Mutating a minibinder against an archaeal SET domain methyltransferase

The target is a SET domain-containing protein-lysine N-methyltransferase from Archaea.

Target sequence: MSMNVIVKKSGIERKGVFAKKDFKEGEVVIIWKPKKIVSKKERKKLPKDEQNHTAPTGDGRYIVMGVPERYVNHSCNPNTYAKNNSSIALNNIRKGEEITCDYSISGIDDWTMKCLCGSKNCRKKVYGNFFKLPKRLQKKYVPYLKDWFKEKFKNKLKEQK

Starting minibinder sequence: EFARMIEEMQRLLLRLMLRTAERMEEYASLAARSGGRRAREYDAQYRRAYARFQLLMMMHDFLEQPLARYLRRRQ

The predicted pose of the binder on its target:
Amino acid sequence: MSMNVIVKKSGIERKGVFAKKDFKEGEVVIIWKPKKIVSKKERKKLPKDEQNHTAPTGDGRYIVMGVPERYVNHSCNPNTYAKNNSSIALNNIRKGEEITCDYSISGIDDWTMKCLCGSKNCRKKVYGNFFKLPKRLQKKYVPYLKDWFKEKFKNKLKEQK
Amino acid sequence: EFARMIEEMQRLLLRLMLRTAERMEEYASLAARSGGRRAREYDAQYRRAYARFQLLMMMHDFLEQPLARYLRRRQ
């Protein structure tokens, strides 16, 4: 009852988050429990591992992810998106499935990472900046953008249309 | 009884946490569409909502230990 997801191994050297029950589209899968909110300057002083588990708040600061959300892996074909300090189901999720998100959604940072998610539509490289996604994917993801992101970048989002 | 009461309290706390998180997103959105003093005022409201969220989270986490101990004894 108290936990609807579990952290366990996802491949050789990493952890993942897995569903303990079925979730319907739109259902809250994880309520995030951030350790703290840090400024941009404070974030740079964190250990690298901690820096890699931050998310922007829209006001120039970052939350530091706690458990289990910090173990949610990237997929180019995700089953959740992040909004309202939560992971929310993009589609129906069956018990036992790994919970994933697309790290580029609502992203504002200039990092990249190699992607080995194995999806048919794997992009091979994930950008921390939403606007570096192919335009087709940007349009697909508009409904899942955080409200502060939509407001902050509304002129840039209009250019896609 | 005891376990049911704790679980009901945890469900209430989770609902309050979720509502508070929605309020936080609202304030972040308002700050993003505002300028100057108004943006700073919404950012202050965001920070106060986050403090409430942290309190609710600590309450929820406090209840996990007794519930886990009780359930272990039933296994």
């Amino acid at each position: 009852m108290s936990m609807n997801v579990i952290v366990k191994k996802s491949g050789i050297e990493r952890k993942g988050v897995f569903a303990k029950k079925d979730f319907k589209e739109g259902e809250v899968v994880i309520i995030w429990k951030p350790k703290k909110i840090v400024s941009k300057k404070e974030r740079k002083k964190l250990p690298k591992d901690e820096q890699n588990h931050t998310a922007p708040t829209g006001d120039g600061r970052y939350i530091v992810m706690g458990v289990p959300e910090r173990y949610v892996n990237h997929s180019c074909n995700p089953n959740t998106y992040a909004k309202n300090n939560s992971s929310i189901a993009l589609n129906n999720i069956r018990k036992g499935e790994e919970i994933t998100c697309d790290y580029s959604i609502s992203g504002i940072d200039d990092w990249t990472m190699k992607c080995l998610c194995g999806s048919k539509n794997c992009r091979k490289k994930v950008y921390g900046n939403f606007f570096k996604l192919p335009k087709r994917l940007q349009k697909k993801y508009v409904p899942y953008l955080k409200d502060w992101f939509k407001e902050k970048f509304k002129n840039k989002l209009k250019e896609q249309k | 009884e005891f376990a049911r009461m704790i679980e009901e309290m945890q469900r209430l706390l989770l609902r309050l946490m979720l509502r508070t998180a929605e309020r936080m997103e609202e304030y972040a959105s308002l700050a993003a569409r505002s300028g100057g003093r108004r943006a700073r005022e919404y950012d202050a409201q965001y920070r106060r909502a986050y403090a409430r969220f942290q309190l609710l989270m600590m309450m929820h986490d406090f209840l996990e230990q007794p519930l886990a101990r009780y359930l272990r004894r039933r296994q």

All structures and binding effects described here are computed predictions, not measurements.

The first step is E25Q. In the binder's first helix, E25 lies against the target's N84 and D147 and hydrogen-bonds to their backbones, despite sharing D147's negative charge. Does E25Q help or hurt? It hurts predicted binding badly. The variant has no dependable position on the target, which suggests that the carboxylate's hydrogen bonds are worth more than relief from the nearby charge. The starting design remains the baseline, the best design so far, on which each new mutation is made.

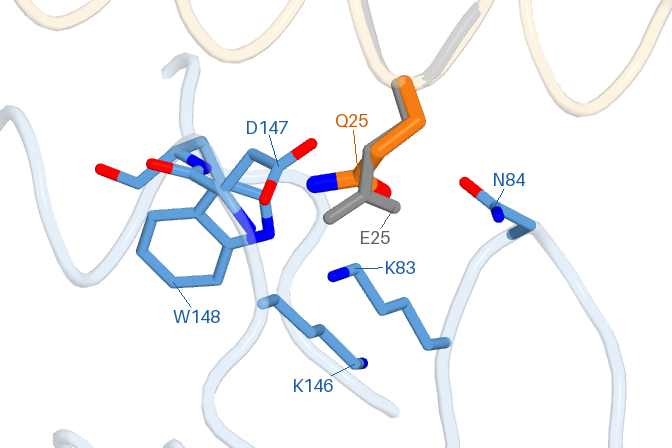
E25Q is laid onto the baseline pose near target K83, N84, K146, D147 and W148, with the old side chain gray, the new one orange and target residues blue. Only one of the repeated predictions is pictured each time, with dashes for its possible hydrogen bonds; the text follows the consensus of the predictions, so the two can differ.

Farther along that helix, A28 touches target W148 and R33 touches target E151. If A28E and R33K are made together, would you expect a stronger or weaker binder? Much weaker, by prediction, and no clear binding arrangement emerges. Glutamate may be too large and polar beside the tryptophan, but the effects of the two mutations cannot be separated.

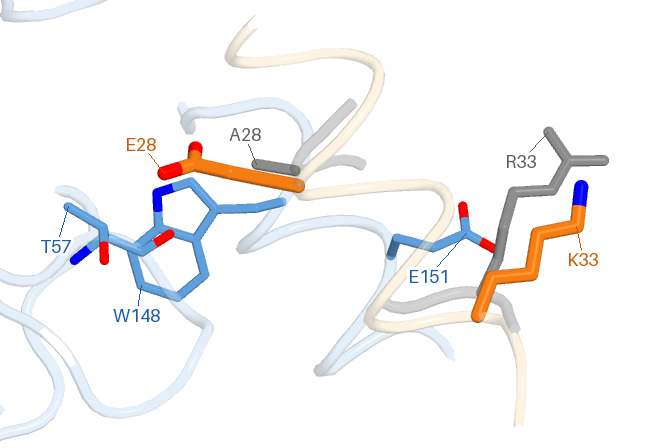
A28E and R33K are shown with target T57, W148 and E151.

M57, in the binder's second helix, rests against target K33. Would you agree that M57Q makes a better binder? The prediction disagrees: it binds worse. Glutamine still touches K33, so the contacts alone do not explain the loss, though methionine may better suit the lysine's hydrocarbon stem.

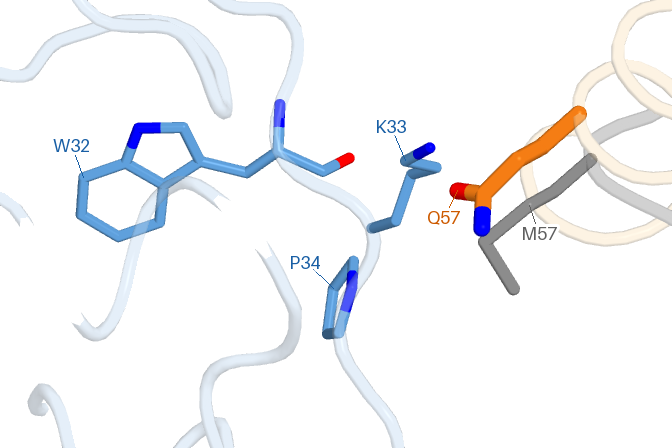
M57Q is shown with target W32, K33 and P34.

A turn later, binder D61 forms a salt bridge with the same lysine. Does D61P help or hurt? It is predicted to hurt greatly, and the binder can no longer be placed reliably. Proline cannot keep the salt bridge, and because it lacks a backbone amide hydrogen, it may also disrupt the helix.

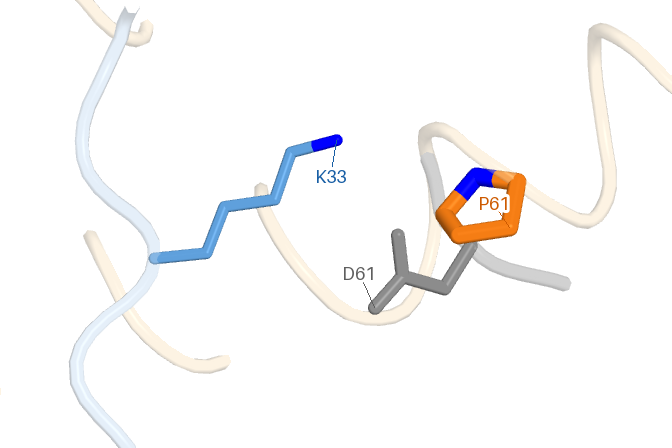
D61P is shown beside target K33.

The next step pairs E25N with D43K. Binder E25 bonds to the backbone of target N84 and D147, while D43, in the second helix, forms a salt bridge with target R61 close to the like-charged target D59. Is the result stronger or weaker? The modelled binding is far weaker, with no settled pose. Asparagine may fall short of the backbone, and lysine may be repelled by R61, but neither mutation can be blamed alone.

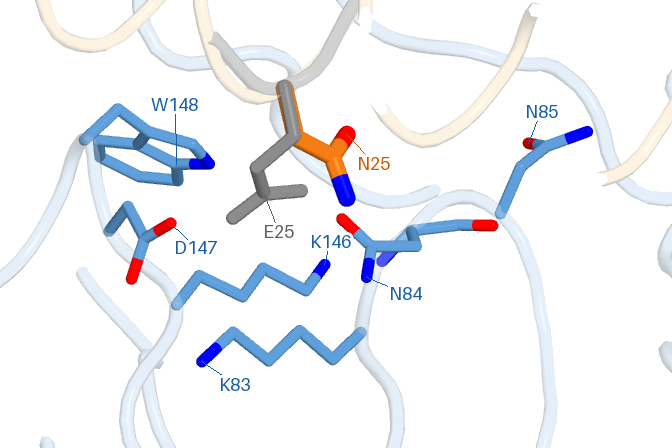
E25N is overlaid on the baseline pose among target K83, N84, N85, K146, D147 and W148.

E25R puts a positive charge where the binder's glutamate meets target N84 and the negative D147. Suppose someone claims this binds better: do you agree or disagree? Disagree; it is predicted to bind far worse, and its placement is uncertain. Arginine could in principle pair with aspartate, but its side chain cannot accept hydrogen bonds from the backbone, which is probably the job here.

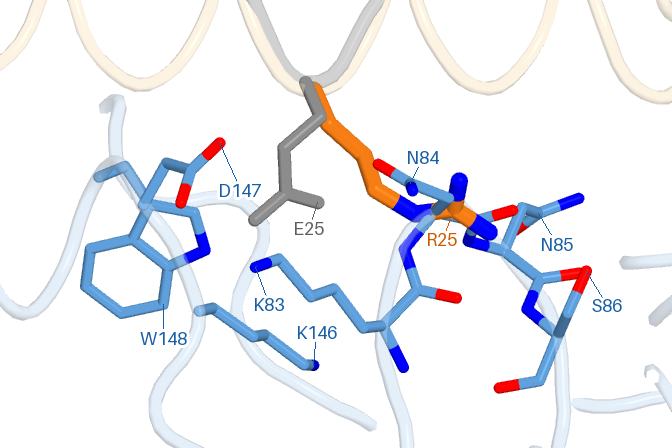
E25R is superimposed on the baseline pose, with target residues including N84, K146, D147 and W148.

E25H offers those same target backbone groups, at N84 and D147, a ring that can both donate and accept hydrogen bonds. Does it help or hurt? It hurts severely in the prediction, which yields no trustworthy complex. The ring presumably cannot reproduce the geometry and charge of a carboxylate.

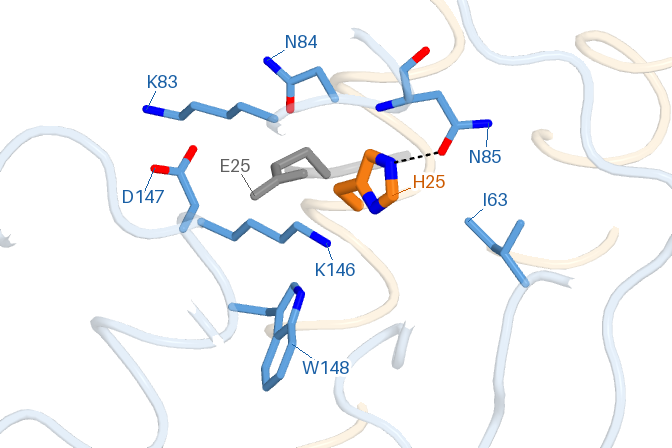
E25H is shown with target I63, K83, N84, N85, K146, D147 and W148.

R74, near the end of the binder's second helix, has no consistent contact with the target. With R74Q, would you call the binder stronger or weaker? Neither; predicted binding is comparable to before. Glutamine finds no lasting partner either, as expected away from the interface, and the baseline keeps R74.

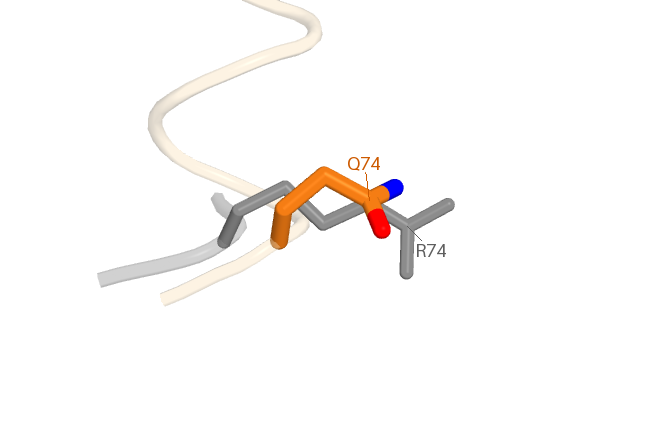
R74Q is shown with no target residue close enough to draw.

Back in the first helix, binder E22 leans against target N84. Is it fair to claim that E22R improves binding? No; it is predicted to bind worse. The variant's pose is too uncertain to read contacts from, so either the reversed charge or the longer side chain could be responsible.

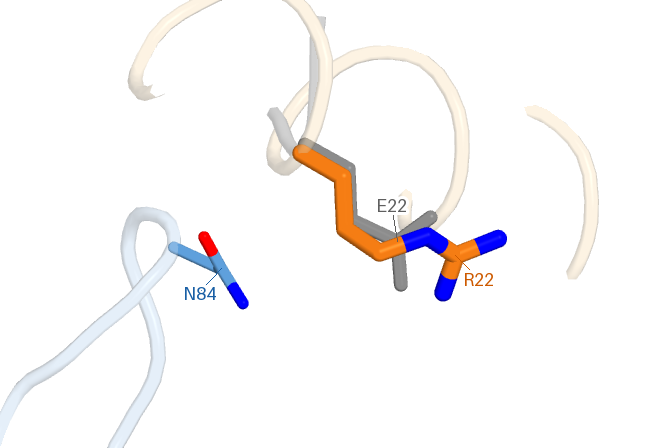
E22R is shown beside target N84.

E25D keeps the binder carboxylate that bonds to the backbone of target N84 and D147, but shortens the side chain by one carbon. Does that help or hurt? It hurts computed binding sharply, leaving no well-defined complex. Charge alone is apparently insufficient, and the position seems to need glutamate's reach as well.

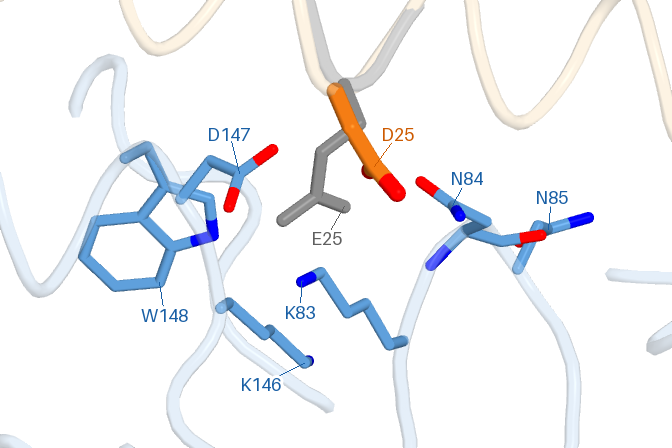
E25D is laid onto the baseline pose near target K83, N84, N85, K146, D147 and W148.

If D61S replaces the binder's salt bridge partner for target K33 with a small, neutral side chain, is binding stronger or weaker? Neither; the prediction is about the same, and D61 stays. Serine makes no persistent target contact, so the salt bridge looks dispensable. The earlier loss with proline therefore probably reflects damage to the helix.

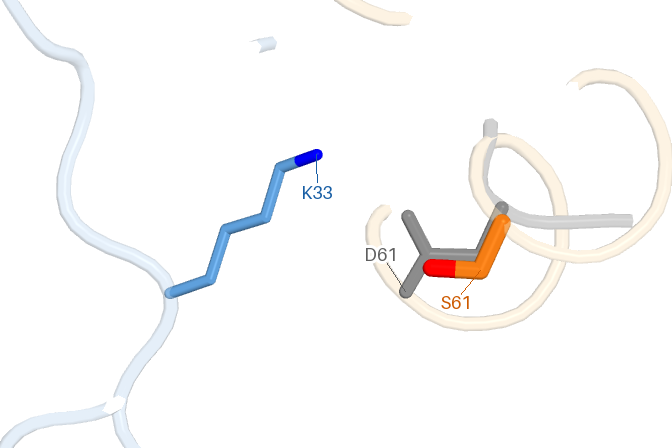
D61S is shown beside target K33.

E22F puts an aromatic ring where the binder's glutamate touches target N84. Would you accept the claim that this is a better binder? The prediction rejects it: binding is far worse, with no convincing pose. Since arginine also loses here, the site may favor a modestly sized acidic residue over a bulkier one.

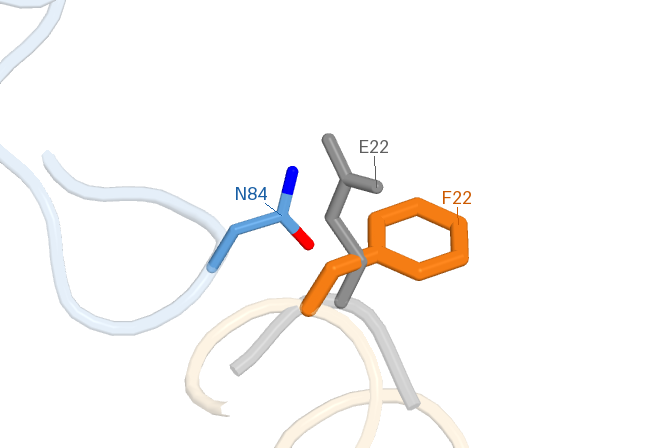
E22F is shown beside target N84.

S29, in the binder's first helix, sits against target D147. Does adding a methyl group through S29T help or hurt? It helps predicted binding, and T29 enters the baseline. Threonine keeps the D147 contact, reaches target E151 and hydrogen-bonds to the backbone of target W148, while binder A32 also gains contact with E151. The branched side chain may fill a little more space while holding its hydroxyl in a useful direction.

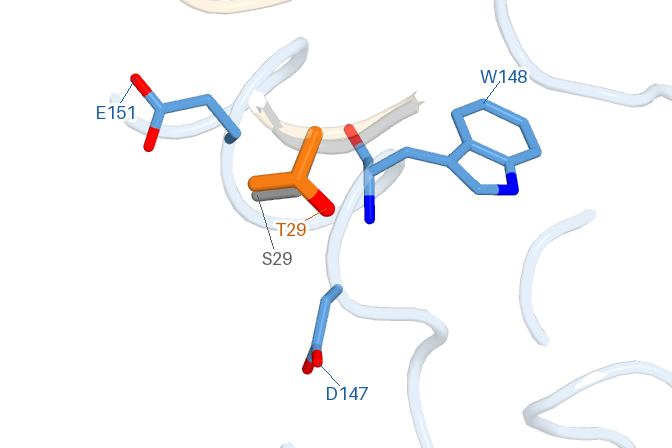
S29T is shown with target D147, W148 and E151.

With T29 in place, binder E25 touches target K146, D147 and W148 and still bonds to the backbone of target N84 and D147. If E25H is made in this setting, is the binder stronger or weaker? Far weaker again, by prediction, and without a reliable placement. Threonine nearby apparently cannot make up for the lost carboxylate, so E25 stays.

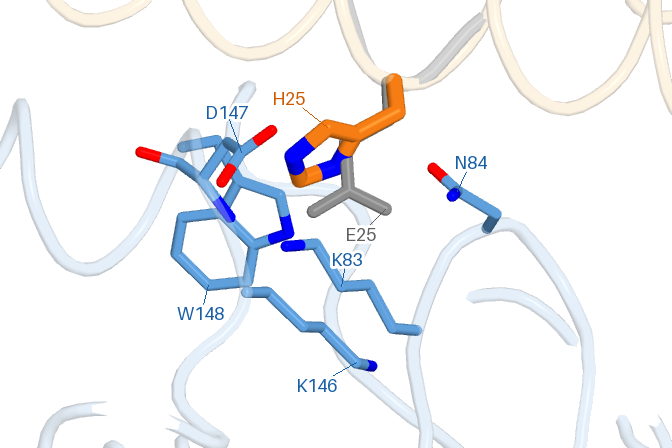
E25H is overlaid on the baseline pose near target K83, N84, K146, D147 and W148.

This step combines L18Y in the first helix with Q54M in the second. Binder L18 contacts target V28 and I31, while Q54 only grazes target K35. Do you agree that the pair improves the binder? Agree; it is predicted to bind better, and both mutations join the baseline. Y18 keeps V28, gives up I31, and lies against target N84 and S86, with a hydrogen bond to N84. M54 just brushes target P34 and K35. Tyrosine seems suited to a spot where nonpolar and polar surfaces meet, but neither mutation is tested alone, so the gain belongs to the pair.

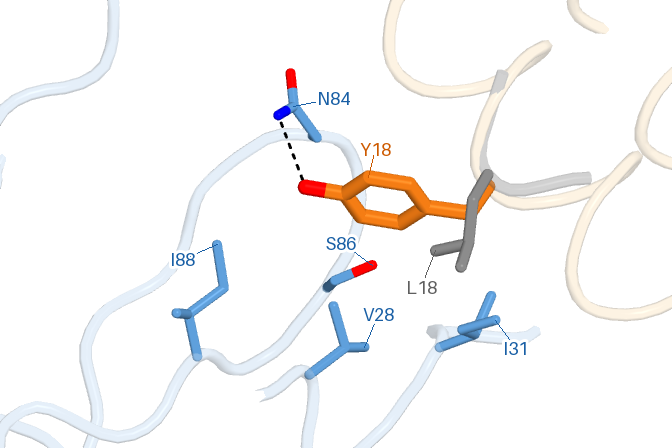
L18Y is shown with target V28, I31, N84, S86 and I88.

F53, in the binder's second helix, rests on target I31. Does giving its ring a hydroxyl through F53Y help or hurt? It helps in the prediction, and the variant becomes the baseline. Y53 hydrogen-bonds to the backbone of target W32 and now lies against target P34 and N85. Elsewhere, binder E25 and T29 lose their packing against target W148, and binder Y50 loses touch with target K36. The new bond and ring contacts plausibly outweigh those losses.

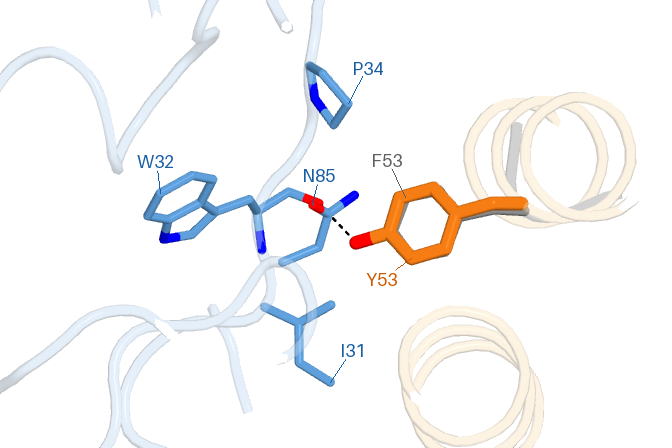
F53Y is shown with target I31, W32, P34 and N85.

In this baseline, binder D61 still forms its salt bridge with target K33. Would D61S now give a stronger or weaker binder? Neither; computed binding is comparable, and the mutation is not kept. Serine has no regular target contact, but binder E64 takes up a salt bridge with K33, which may compensate.

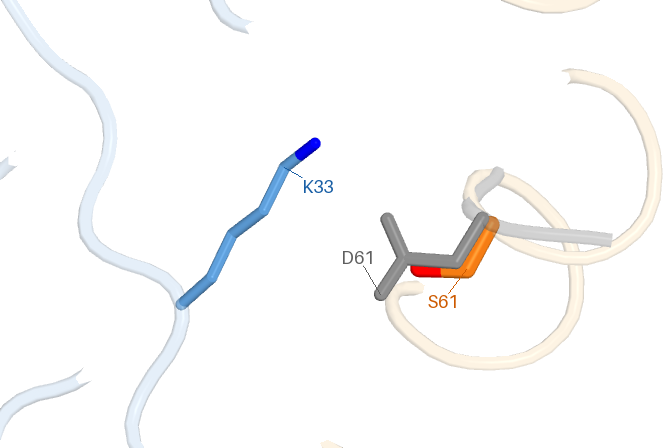
D61S is shown with target K33.

L14, in the binder's first helix, touches the target's nonpolar M1 and I31. Agree or disagree that L14E binds better? Disagree; it is predicted to be about equal, so L14 stays. Glutamate keeps I31 but loses M1. Meanwhile binder Y18 gains contact with I31, binder A21 meets target N85, and binder E64 pairs with target K33. These shifts may offset the loss of the leucine.

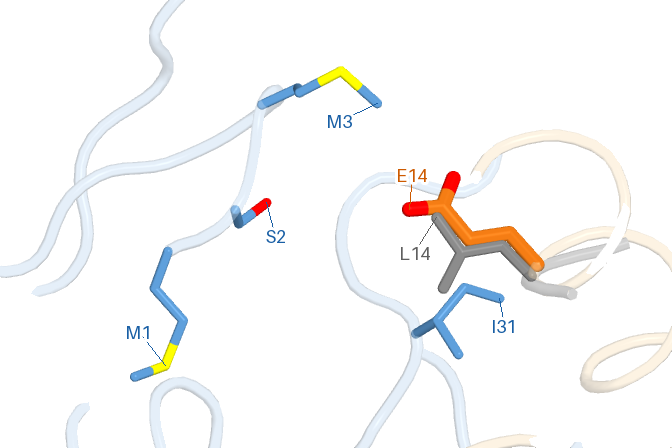
L14E is shown with target M1, S2, M3 and I31.

Binder Y53 bonds to the backbone of target W32 and touches target P34 and N85. Does the larger ring of Y53W help or hurt? It hurts predicted binding greatly. Tryptophan retains P34 and N85, and binder E25 and A28 gain contacts with target W148 and G58, respectively, but the bond to W32 is gone. Phenylalanine also lacks that bond and also trails tyrosine, which points to the hydroxyl, though tryptophan's bulk may add to the cost.

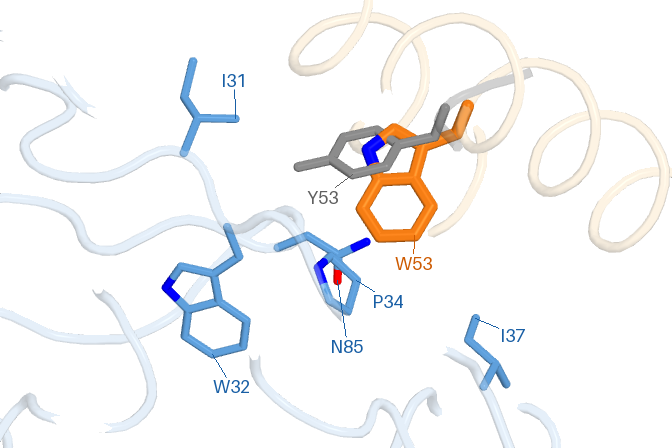
Y53W is shown with target I31, W32, P34, I37 and N85.

The best design overall carries L18Y, S29T, F53Y and Q54M. It is predicted to bind far better than the start, and its interface is modelled with confidence.

Final sequence: EFARMIEEMQRLLLRLMYRTAERMEEYATLAARSGGRRAREYDAQYRRAYARYMLLMMMHDFLEQPLARYLRRRQ

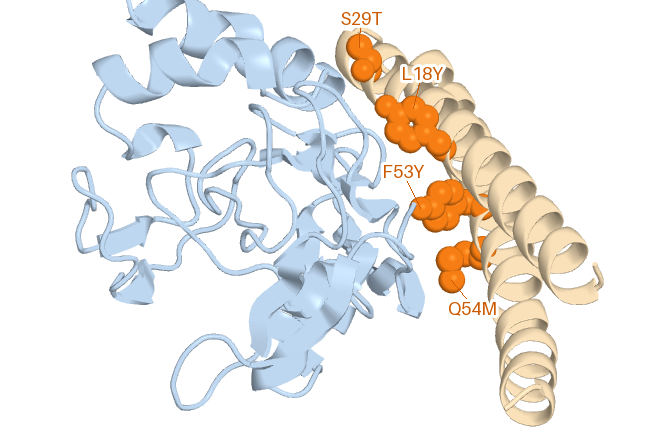
The whole final complex is shown with the target pale blue, the binder pale orange and the side chains that differ from the start as orange spheres.

The predictions favor a binder whose side chains hydrogen-bond to this target's backbone. That means glutamate at binder position 25 for target N84 and D147, threonine at 29 for target W148, and tyrosine at 53 for target W32. Around these, they favor keeping binder E22 against target N84 and binder M57 against target K33, and adding Y18 and M54 as a pair, which in the final complex meet the target's V28, N84 and S86 patch and its P34, respectively. Binder A28 and R33, facing target W148 and E151, are best retained, although they are only tested together.

Binder positions 14, 61 and 74 appear more forgiving, accepting glutamate, serine and glutamine, respectively, with little predicted change. The predictions argue against proline at 61, arginine or phenylalanine at 22, tryptophan at 53, and every tested replacement for E25, even ones as similar as glutamine and aspartate.